Fitting a minibinder to Golgi-associated plant pathogenesis-related protein 1

The surface this binder covers spans helices, strands and loops of Golgi-associated plant pathogenesis-related protein 1, from Rhabditida. It includes a patch of aliphatic and aromatic side chains, a glutamate beside that patch, and a polar loop farther along. The 74-residue binder lays its third helix across all three.

Target sequence: MISPEQDDEDDSFEQQFLQAHNEYRKKHGVPELTLNQELSEQAKNWAEKLATRQYMAYCELNVLGIGENITFFPAHMKAQEIVDYWYNEHKKYEFETPGWQTGTNYFTQIIWRSTKEIGVGRKIMPAAECENGSLKLAKPQQNGTTIGEDKQIVVAFYRPAGNSNRAGQFALNVQKPINNH

Starting binder: MPEEVEKALAEFEERLYQELRNKPLTEERFKRAERELRAYLKRKVPGYVASDPMISISVYQMFRRIARRKAEEQ

The predicted pose of the binder on its target:
């Protein structure tokens, strides 16, 4: 029998996003993150810039010390699913050879031991085609392209930044799951 | 993301770092990297269609990592 209290969802996207991170961090025995609203506002502003193709990347490149996970998702994906997608890179990470490893940086940032704060923002991008001629140069499309699906760009900012390639940093900050076996 | 795309991105980033390690990171170089990355992915992973935001975000992340590597070398 389903408890009535399980149907009461009052957590925000940001709180659900934080909770998903902290569940994985607990699994790896690392301290919880705290949600920082100023960092979330920065992440939201960045998502908006990227969604409108305002690529003033040079001006923004001076934000050192902040780590980031950024991905496009279908607009219907919820906070837990997004964090699960990033965490799933753990399958590629070899703990016996610590360091930067191809296709694992989303995962290693989630569980980076010394990171203390997270902010998250997103922008929904409607599926409408650009009327100014995104189709004027039509070429044969690759199969599997989804047309008409709304998307979202999701930006997570982390402070202090993880994924430092300085000697010893991955070994210290990216630890195996705590195992009951 | 397909494994072939991930490998291509990592290869491109290392070449980009070697090109830019002793040069300032500028908007002109960012835009050139975007064009070059799109061409590289088309050649290395012919069945993959990269969106404009995917290209720009990838180059942005590469530039941030390159800037960090340059700073750590000092």
């Amino acid at each position: 029998m389903i408890s009535p209290e399980q149907d009461d969802e009052d957590d925000s996207f940001e709180q659900q996003f934080l909770q998903a991170h902290n569940e994985y961090r607990k699994k790896h025995g690392v301290p919880e993150l705290t949600l920082n609203q100023e960092l979330s506002e920065q992440a939201k502003n960045w998502a908006e810039k990227l969604a409108t193709r305002q690529y003033m990347a040079y001006c923004e490149l001076n934000v050192l010390g902040i780590g980031e996970n950024i991905t496009f998702f279908p607009a219907h994906m919820k906070a837990q699913e997004i964090v699960d997608y990033w965490y799933n890179e753990h399958k590629k990470y070899e703990f016996e050879t610590p360091g930067w490893q191809t296709g694992t940086n989303y995962f290693t940032q989630i569980i980076w031991r010394s990171t203390k704060e997270i902010g998250v923002g997103r922008k929904i991008m409607p599926a409408a085609e650009c009327e100014n001629g995104s189709l004027k140069l039509a070429k044969p499309q690759q199969n599997g392209t989804t047309i008409g699906e709304d998307k979202q760009i999701v930006v997570a900012f982390y402070r202090p930044a993880g994924n430092s390639n300085r000697a010893g940093q991955f070994a210290l900050n990216v630890q195996k799951p705590i195992n009951n076996h | 993301m397909p494994e072939e795309v991930e490998k291509a991105l990592a290869e491109f980033e290392e070449r980009l770092y070697q090109e830019l390690r002793n040069k300032p990171l500028t908007e002109e170089r960012f835009k050139r990297a975007e064009r070059e990355l799109r061409a590289y992915l088309k050649r290395k992973v012919p069945g993959y269609v990269a969106s404009d935001p995917m290209i720009s975000i990838s180059v942005y992340q590469m530039f941030r990592r390159i800037a960090r590597r340059k700073a750590e070398e000092q």

At the start, binder I57 sits among target L50, I70, F72 and I153. Binder Y60 and R64 meet target E68, while binder R68 and E72 reach the loop around target S164. Each variant edits the best design so far. The structures and the effects on binding all come from computation, and none is measured in an experiment.

Q: What does Y48F+I57L do to the starting design?

A: Predicted binding is stronger, and both edits carry forward. In the third helix, L57 still touches target I70 and F72 but gives up L50 and I153. Loop position 48 has no stable contact with either ring. The contacts do not explain the gain, and neither edit can be credited alone.

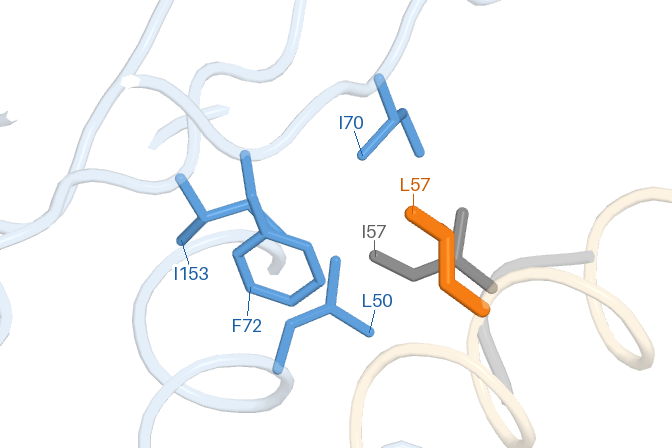
Binder edit I57L near target L50, I70, F72 and I153, with the old side chain gray, the new one orange and target residues blue. Here and below, any dashes link polar atoms that lie close in one sampled model; some don't hold up in repeat predictions, and the text doesn't count them.

Q: How does F30L+F48M fare?

A: It ranks worse and is set aside. F30, in the second helix, rests against target Y55 and M56, whereas leucine meets target Y58 instead. Position 48 still has no lasting partner. The binder shifts, and its Y60 loses its hydrogen bond and packing with target E68, which may outweigh the contacts gained elsewhere.

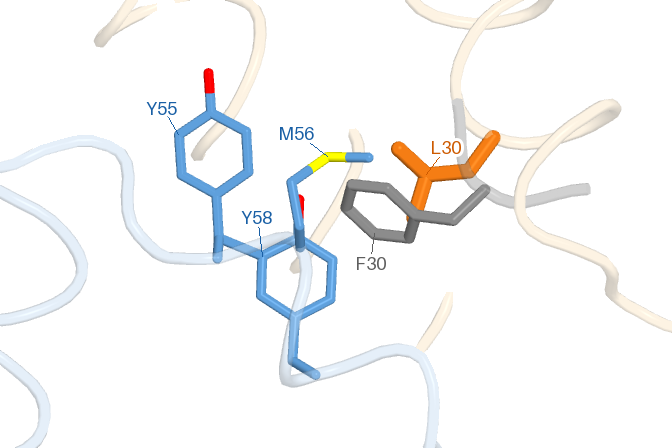
F30L beside target Y55, M56 and Y58.

Q: What about V49N+D52R?

A: Predicted affinity is about the same, so the best design so far stands. D52, at the start of the third helix, only grazes target R53 and E131, and arginine finds no regular partner. Loop position 49 has none before or after. There seems to be little to lose at either position here.

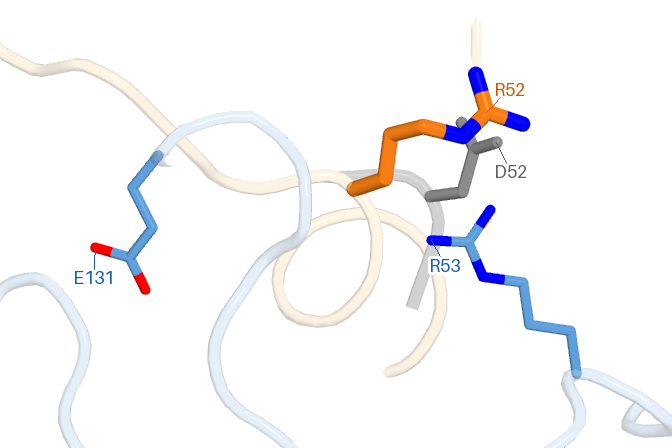
D52R with target R53 and E131.

Q: What happens with V49W+R64W?

A: Predicted binding is weaker, and neither edit is kept. R64, in the third helix, forms a salt bridge with target E68 and a hydrogen bond to the backbone of target I66. Tryptophan lies against target L61 and E68 but supplies neither interaction. Since W49 does not engage the target, those losses are the likelier cause.

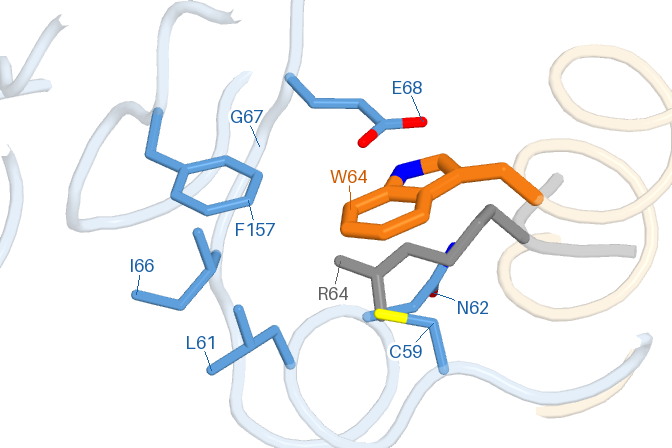
R64W among target L61, I66, E68 and their neighbors.

Q: How does A50W+S56W+R64K compare?

A: It ranks about level and is not adopted. K64 retains the salt bridge to target E68, though not the backbone hydrogen bond. In the third helix, W56 adds target L50 to serine's contact with Y55, while W50 in the loop stays unengaged. The binder shifts, and gains and losses may cancel, so lysine is not necessarily arginine's equal.

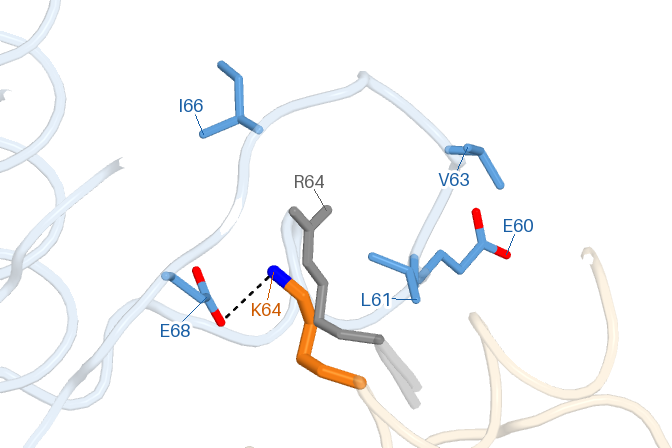
R64K near target L61, I66 and E68.

Q: What comes of S51E+P53H+R68Q?

A: Predicted affinity rises, making this the best design so far. Early in the third helix, P53 touches only target F72. Histidine also reaches target A51, R53 and M125 and hydrogen bonds to Y55. Q68 bonds to the backbone of target N163, where arginine used G162, and E51 loses serine's faint contact with target E131. Fuller packing at 53 is a plausible reason, though the edits are not separated.

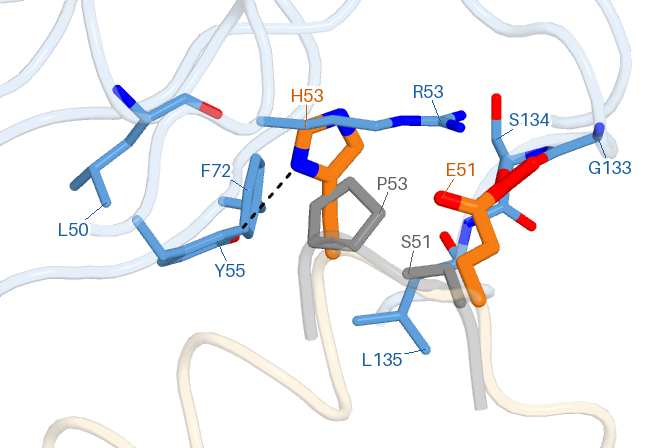
P53H and S51E with target L50, R53, Y55 and F72.

Q: Where does M54V+Q61Y+R64F land?

A: It ranks far worse and is dropped. F64 touches target E68 but cannot pair with its charge. Q61's hydrogen bonds to target Y106 and the I70 backbone give way to tyrosine's bonds with N69 and the E68 backbone. Position 54 stays unengaged. The binder moves, perhaps because two rings fit poorly where flexible polar side chains sat.

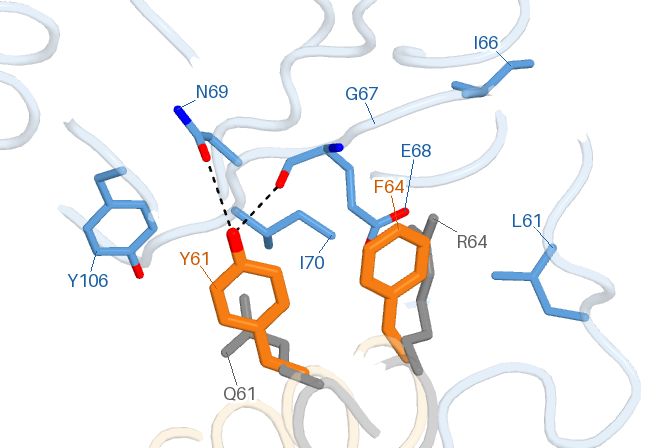
R64F and Q61Y around target I66, E68, N69, I70 and Y106.

Q: What is the effect of E51I+L57V+R64N?

A: Predicted binding is much weaker, so nothing is kept. N64 hydrogen bonds to target E68 but, being neutral, forms no salt bridge. The smaller V57 holds target I70 and F72 while losing Y55, and I51 merely brushes target C130. The binder also shifts. Polarity alone may not replace arginine's charge and reach.

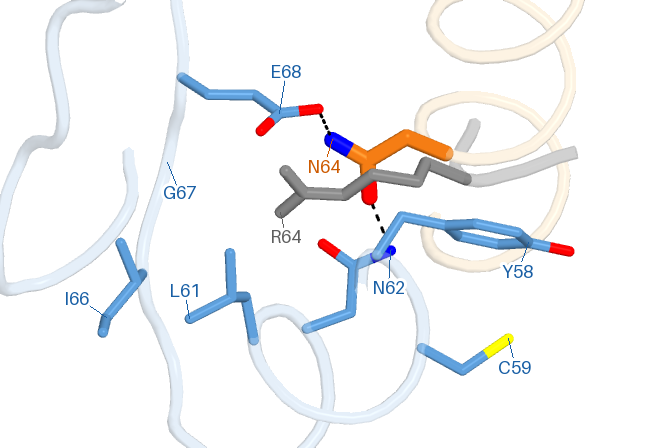
R64N beside target N62, I66 and E68.

Q: And P2V+E13W+E72Y?

A: Predicted affinity falls, and the best design so far is unchanged. E72, late in the third helix, hydrogen bonds to target S164 and the N165 backbone and lies against R166. Tyrosine only skims R166. Positions 2 and 13 have no stable target contacts either way, which suggests that the cost lies at this polar loop.

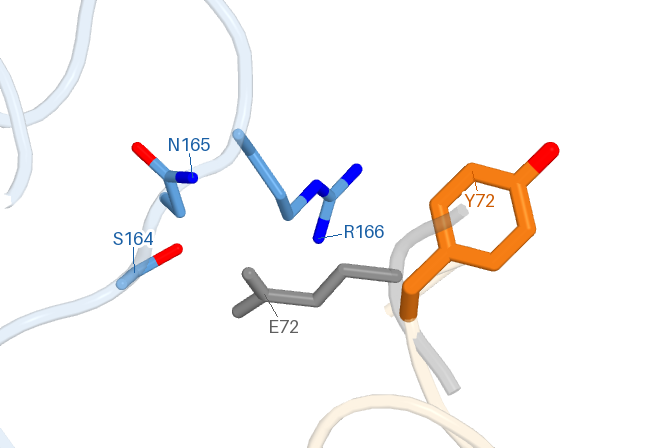
E72Y at target S164, N165 and R166.

Q: How does A39E+H53I+S56F turn out?

A: It ranks better, and all three edits carry forward. I53 gives up histidine's hydrogen bonds to target Y55 and nestles against R53, F72 and I153. F56 covers target L50, R53 and Q54, where serine met only Y55. Position 39, in the second helix, stays off the interface. The binder settles differently, and nonpolar packing probably makes up for the lost bonds.

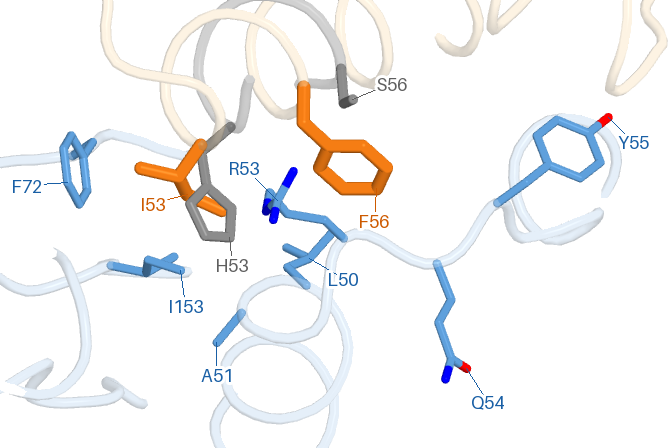
H53I and S56F among target L50, R53, Q54, Y55, F72 and I153.

Q: What does E6L+I53R do?

A: Predicted affinity falls sharply, and the variant is discarded. The new arginine keeps contact with target F72 but loses R53 and I153. A positive charge may sit badly between nonpolar side chains and the target's own arginine. In the first helix, L6 cannot make glutamate's hydrogen bond to target Y85. The binder shifts, and its D52 loses a salt bridge to target R53.

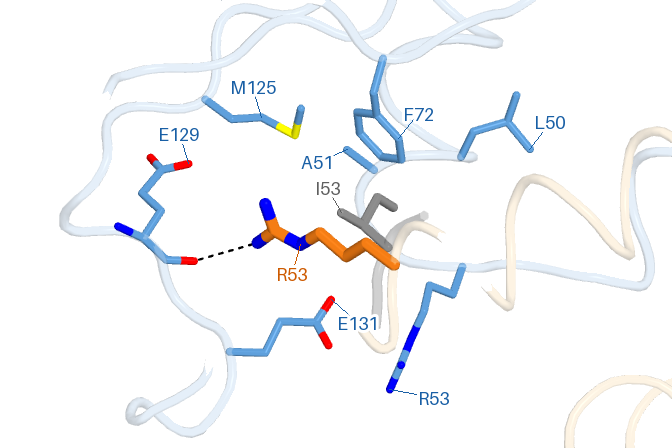
I53R near target L50, R53, F72 and M125.

Q: What about E27F+F56W?

A: This pair ranks worse and is not kept. W56 stays on target L50 and R53 but loses Q54. In the second helix, F27 meets target M56 and Y58 in place of glutamate's Y55. Binder F30 also loses target Y55, and binder I53 loses target I153, so the added bulk may disturb neighboring packing.

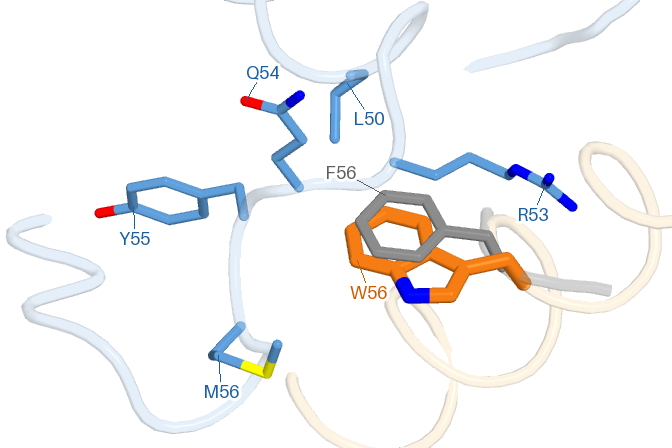
F56W beside target L50, R53, Q54 and Y55.

Q: What follows from T26W+F56E+Q61W?

A: Predicted binding is far weaker, and the edits are dropped. The binder cannot be placed reliably, so its new contacts are unknown. Loop residue T26 had only grazed target Y55. The likelier problems are a charge replacing the ring that covered target L50, and a bulky ring replacing the glutamine bonded to the target I70 backbone.

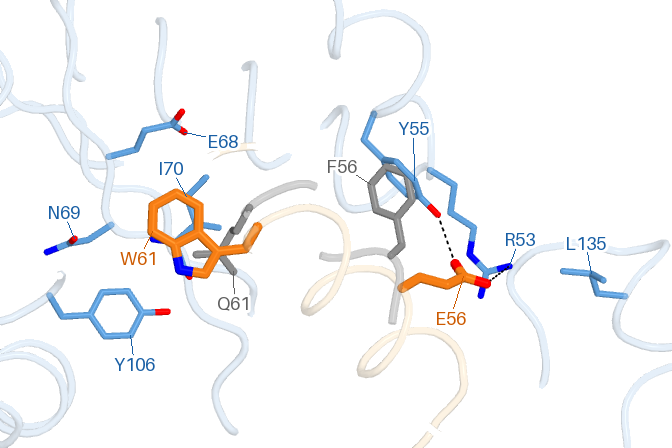
Q61W and F56E with target R53, Y55, I70 and Y106.

Q: How does E13Q+I53L+F56W compare?

A: It ranks far worse, leaving the best design so far in place. L53 keeps target R53 and F72 but misses I153, and W56 trades target R53 and Q54 for Y55. Position 13 brushes target W100 either way. The binder moves, and its E51 loses a salt bridge to target K151. Both 53 and 56 stay hydrophobic, so shape appears to matter too.

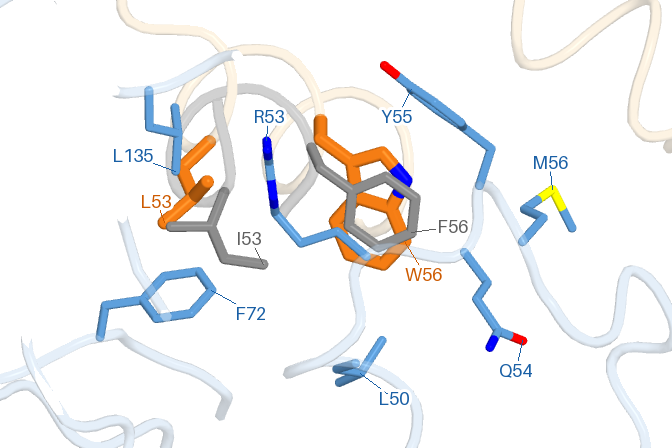
F56W and I53L near target L50, R53, Y55 and F72.

Q: What happens with L25E+I53Y+Q61N?

A: Predicted binding is weaker, and the variant is set aside. Y53 keeps isoleucine's partners and adds target A51 and M125, with a hydrogen bond to the A51 backbone. The shorter N61 still bonds to the target I70 backbone but no longer packs against that residue. E25 loses leucine's faint contacts with target Y55 and E60. Touching more residues at one position does not guarantee a better fit overall.

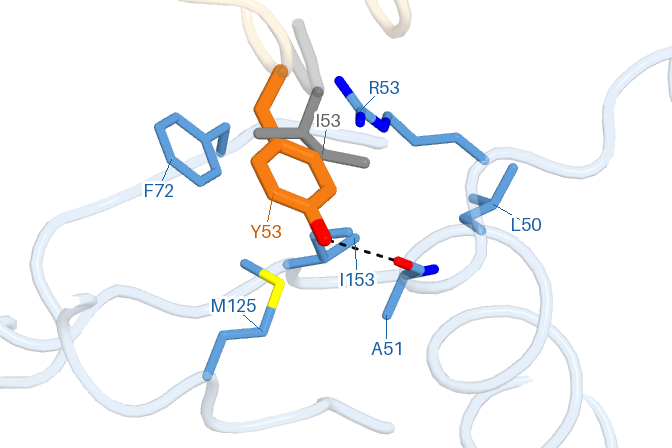
I53Y among target A51, R53, F72, M125 and I153.

Q: Where does K7E+V49N land?

A: Predicted affinity is essentially unchanged, and the edits are not carried forward. Neither position 7, in the first helix, nor loop position 49 holds a target contact before or after, which fits the neutral result.

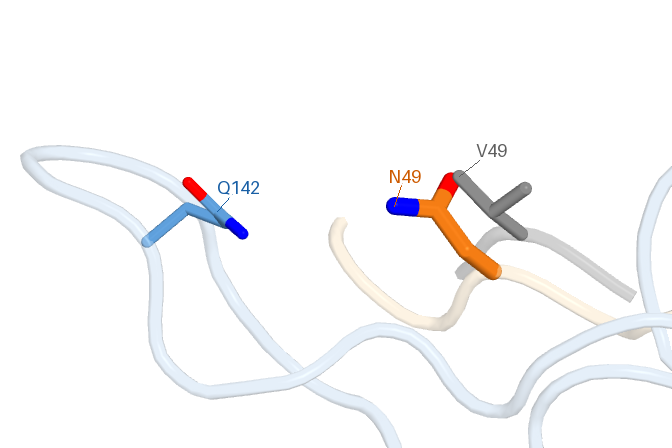
V49N with target Q142.

Q: What is the effect of E13L+E27Q+R64P?

A: Predicted affinity falls steeply, and no edit is kept. The model gives no dependable placement for the binder. Proline cannot supply R64's salt bridge to target E68 or its hydrogen bonds to N62 and the I66 backbone, and it may also kink the helix. Changing E27, which rests on target Y55, or E13, which skims target W100, could contribute.

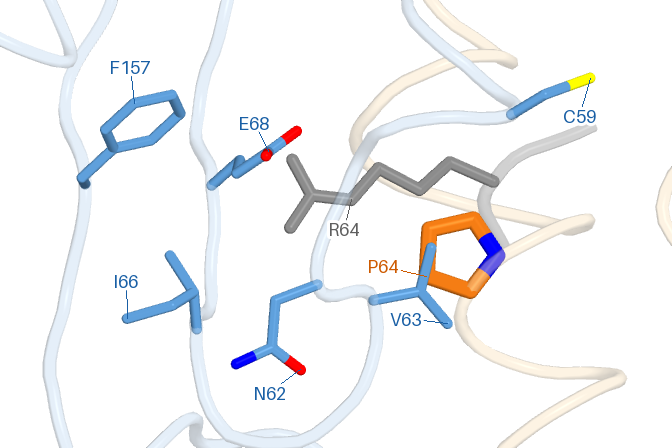
R64P near target N62, I66 and E68.

The best design overall is the start plus A39E+Y48F+S51E+P53I+S56F+I57L+R68Q. It ranks far better than the start, and its interface is predicted with confidence.

Its sequence: MPEEVEKALAEFEERLYQELRNKPLTEERFKRAERELREYLKRKVPGFVAEDIMIFLSVYQMFRRIAQRKAEEQ

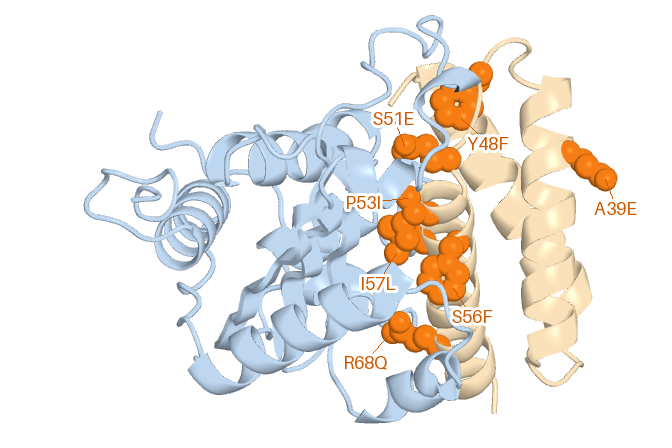
The whole final complex, with the target pale blue, the binder pale orange and side chains that differ from the start as orange spheres.

The predictions favor a binder whose third helix matches each part of this surface in turn. Over the patch formed by target L50, F72 and I153, they favor hydrophobic side chains of particular shapes: binder I53, F56 and L57. At its rim, acidic binder E51 and D52 pair with target K151 and R53. In the middle, binder Y60 offers a ring and hydrogen bonds to target W46 and E68, binder Q61 bonds to the target I70 backbone, and a long, positive side chain at 64 pairs with target E68. At the far end, polar Q68 and E72 bond to the target loop from N163 to N165.

Because the edits come in groups, preferences at single positions remain inferences. The most consistent is to keep the positive charge at 64, since every variant that removes it ranks worse. The predictions also disfavor variants that swap I53 for arginine, leucine or tyrosine, swap F56 for tryptophan or glutamate, put rings at 61 or 72, shrink F30, or place proline in the middle of the binding helix.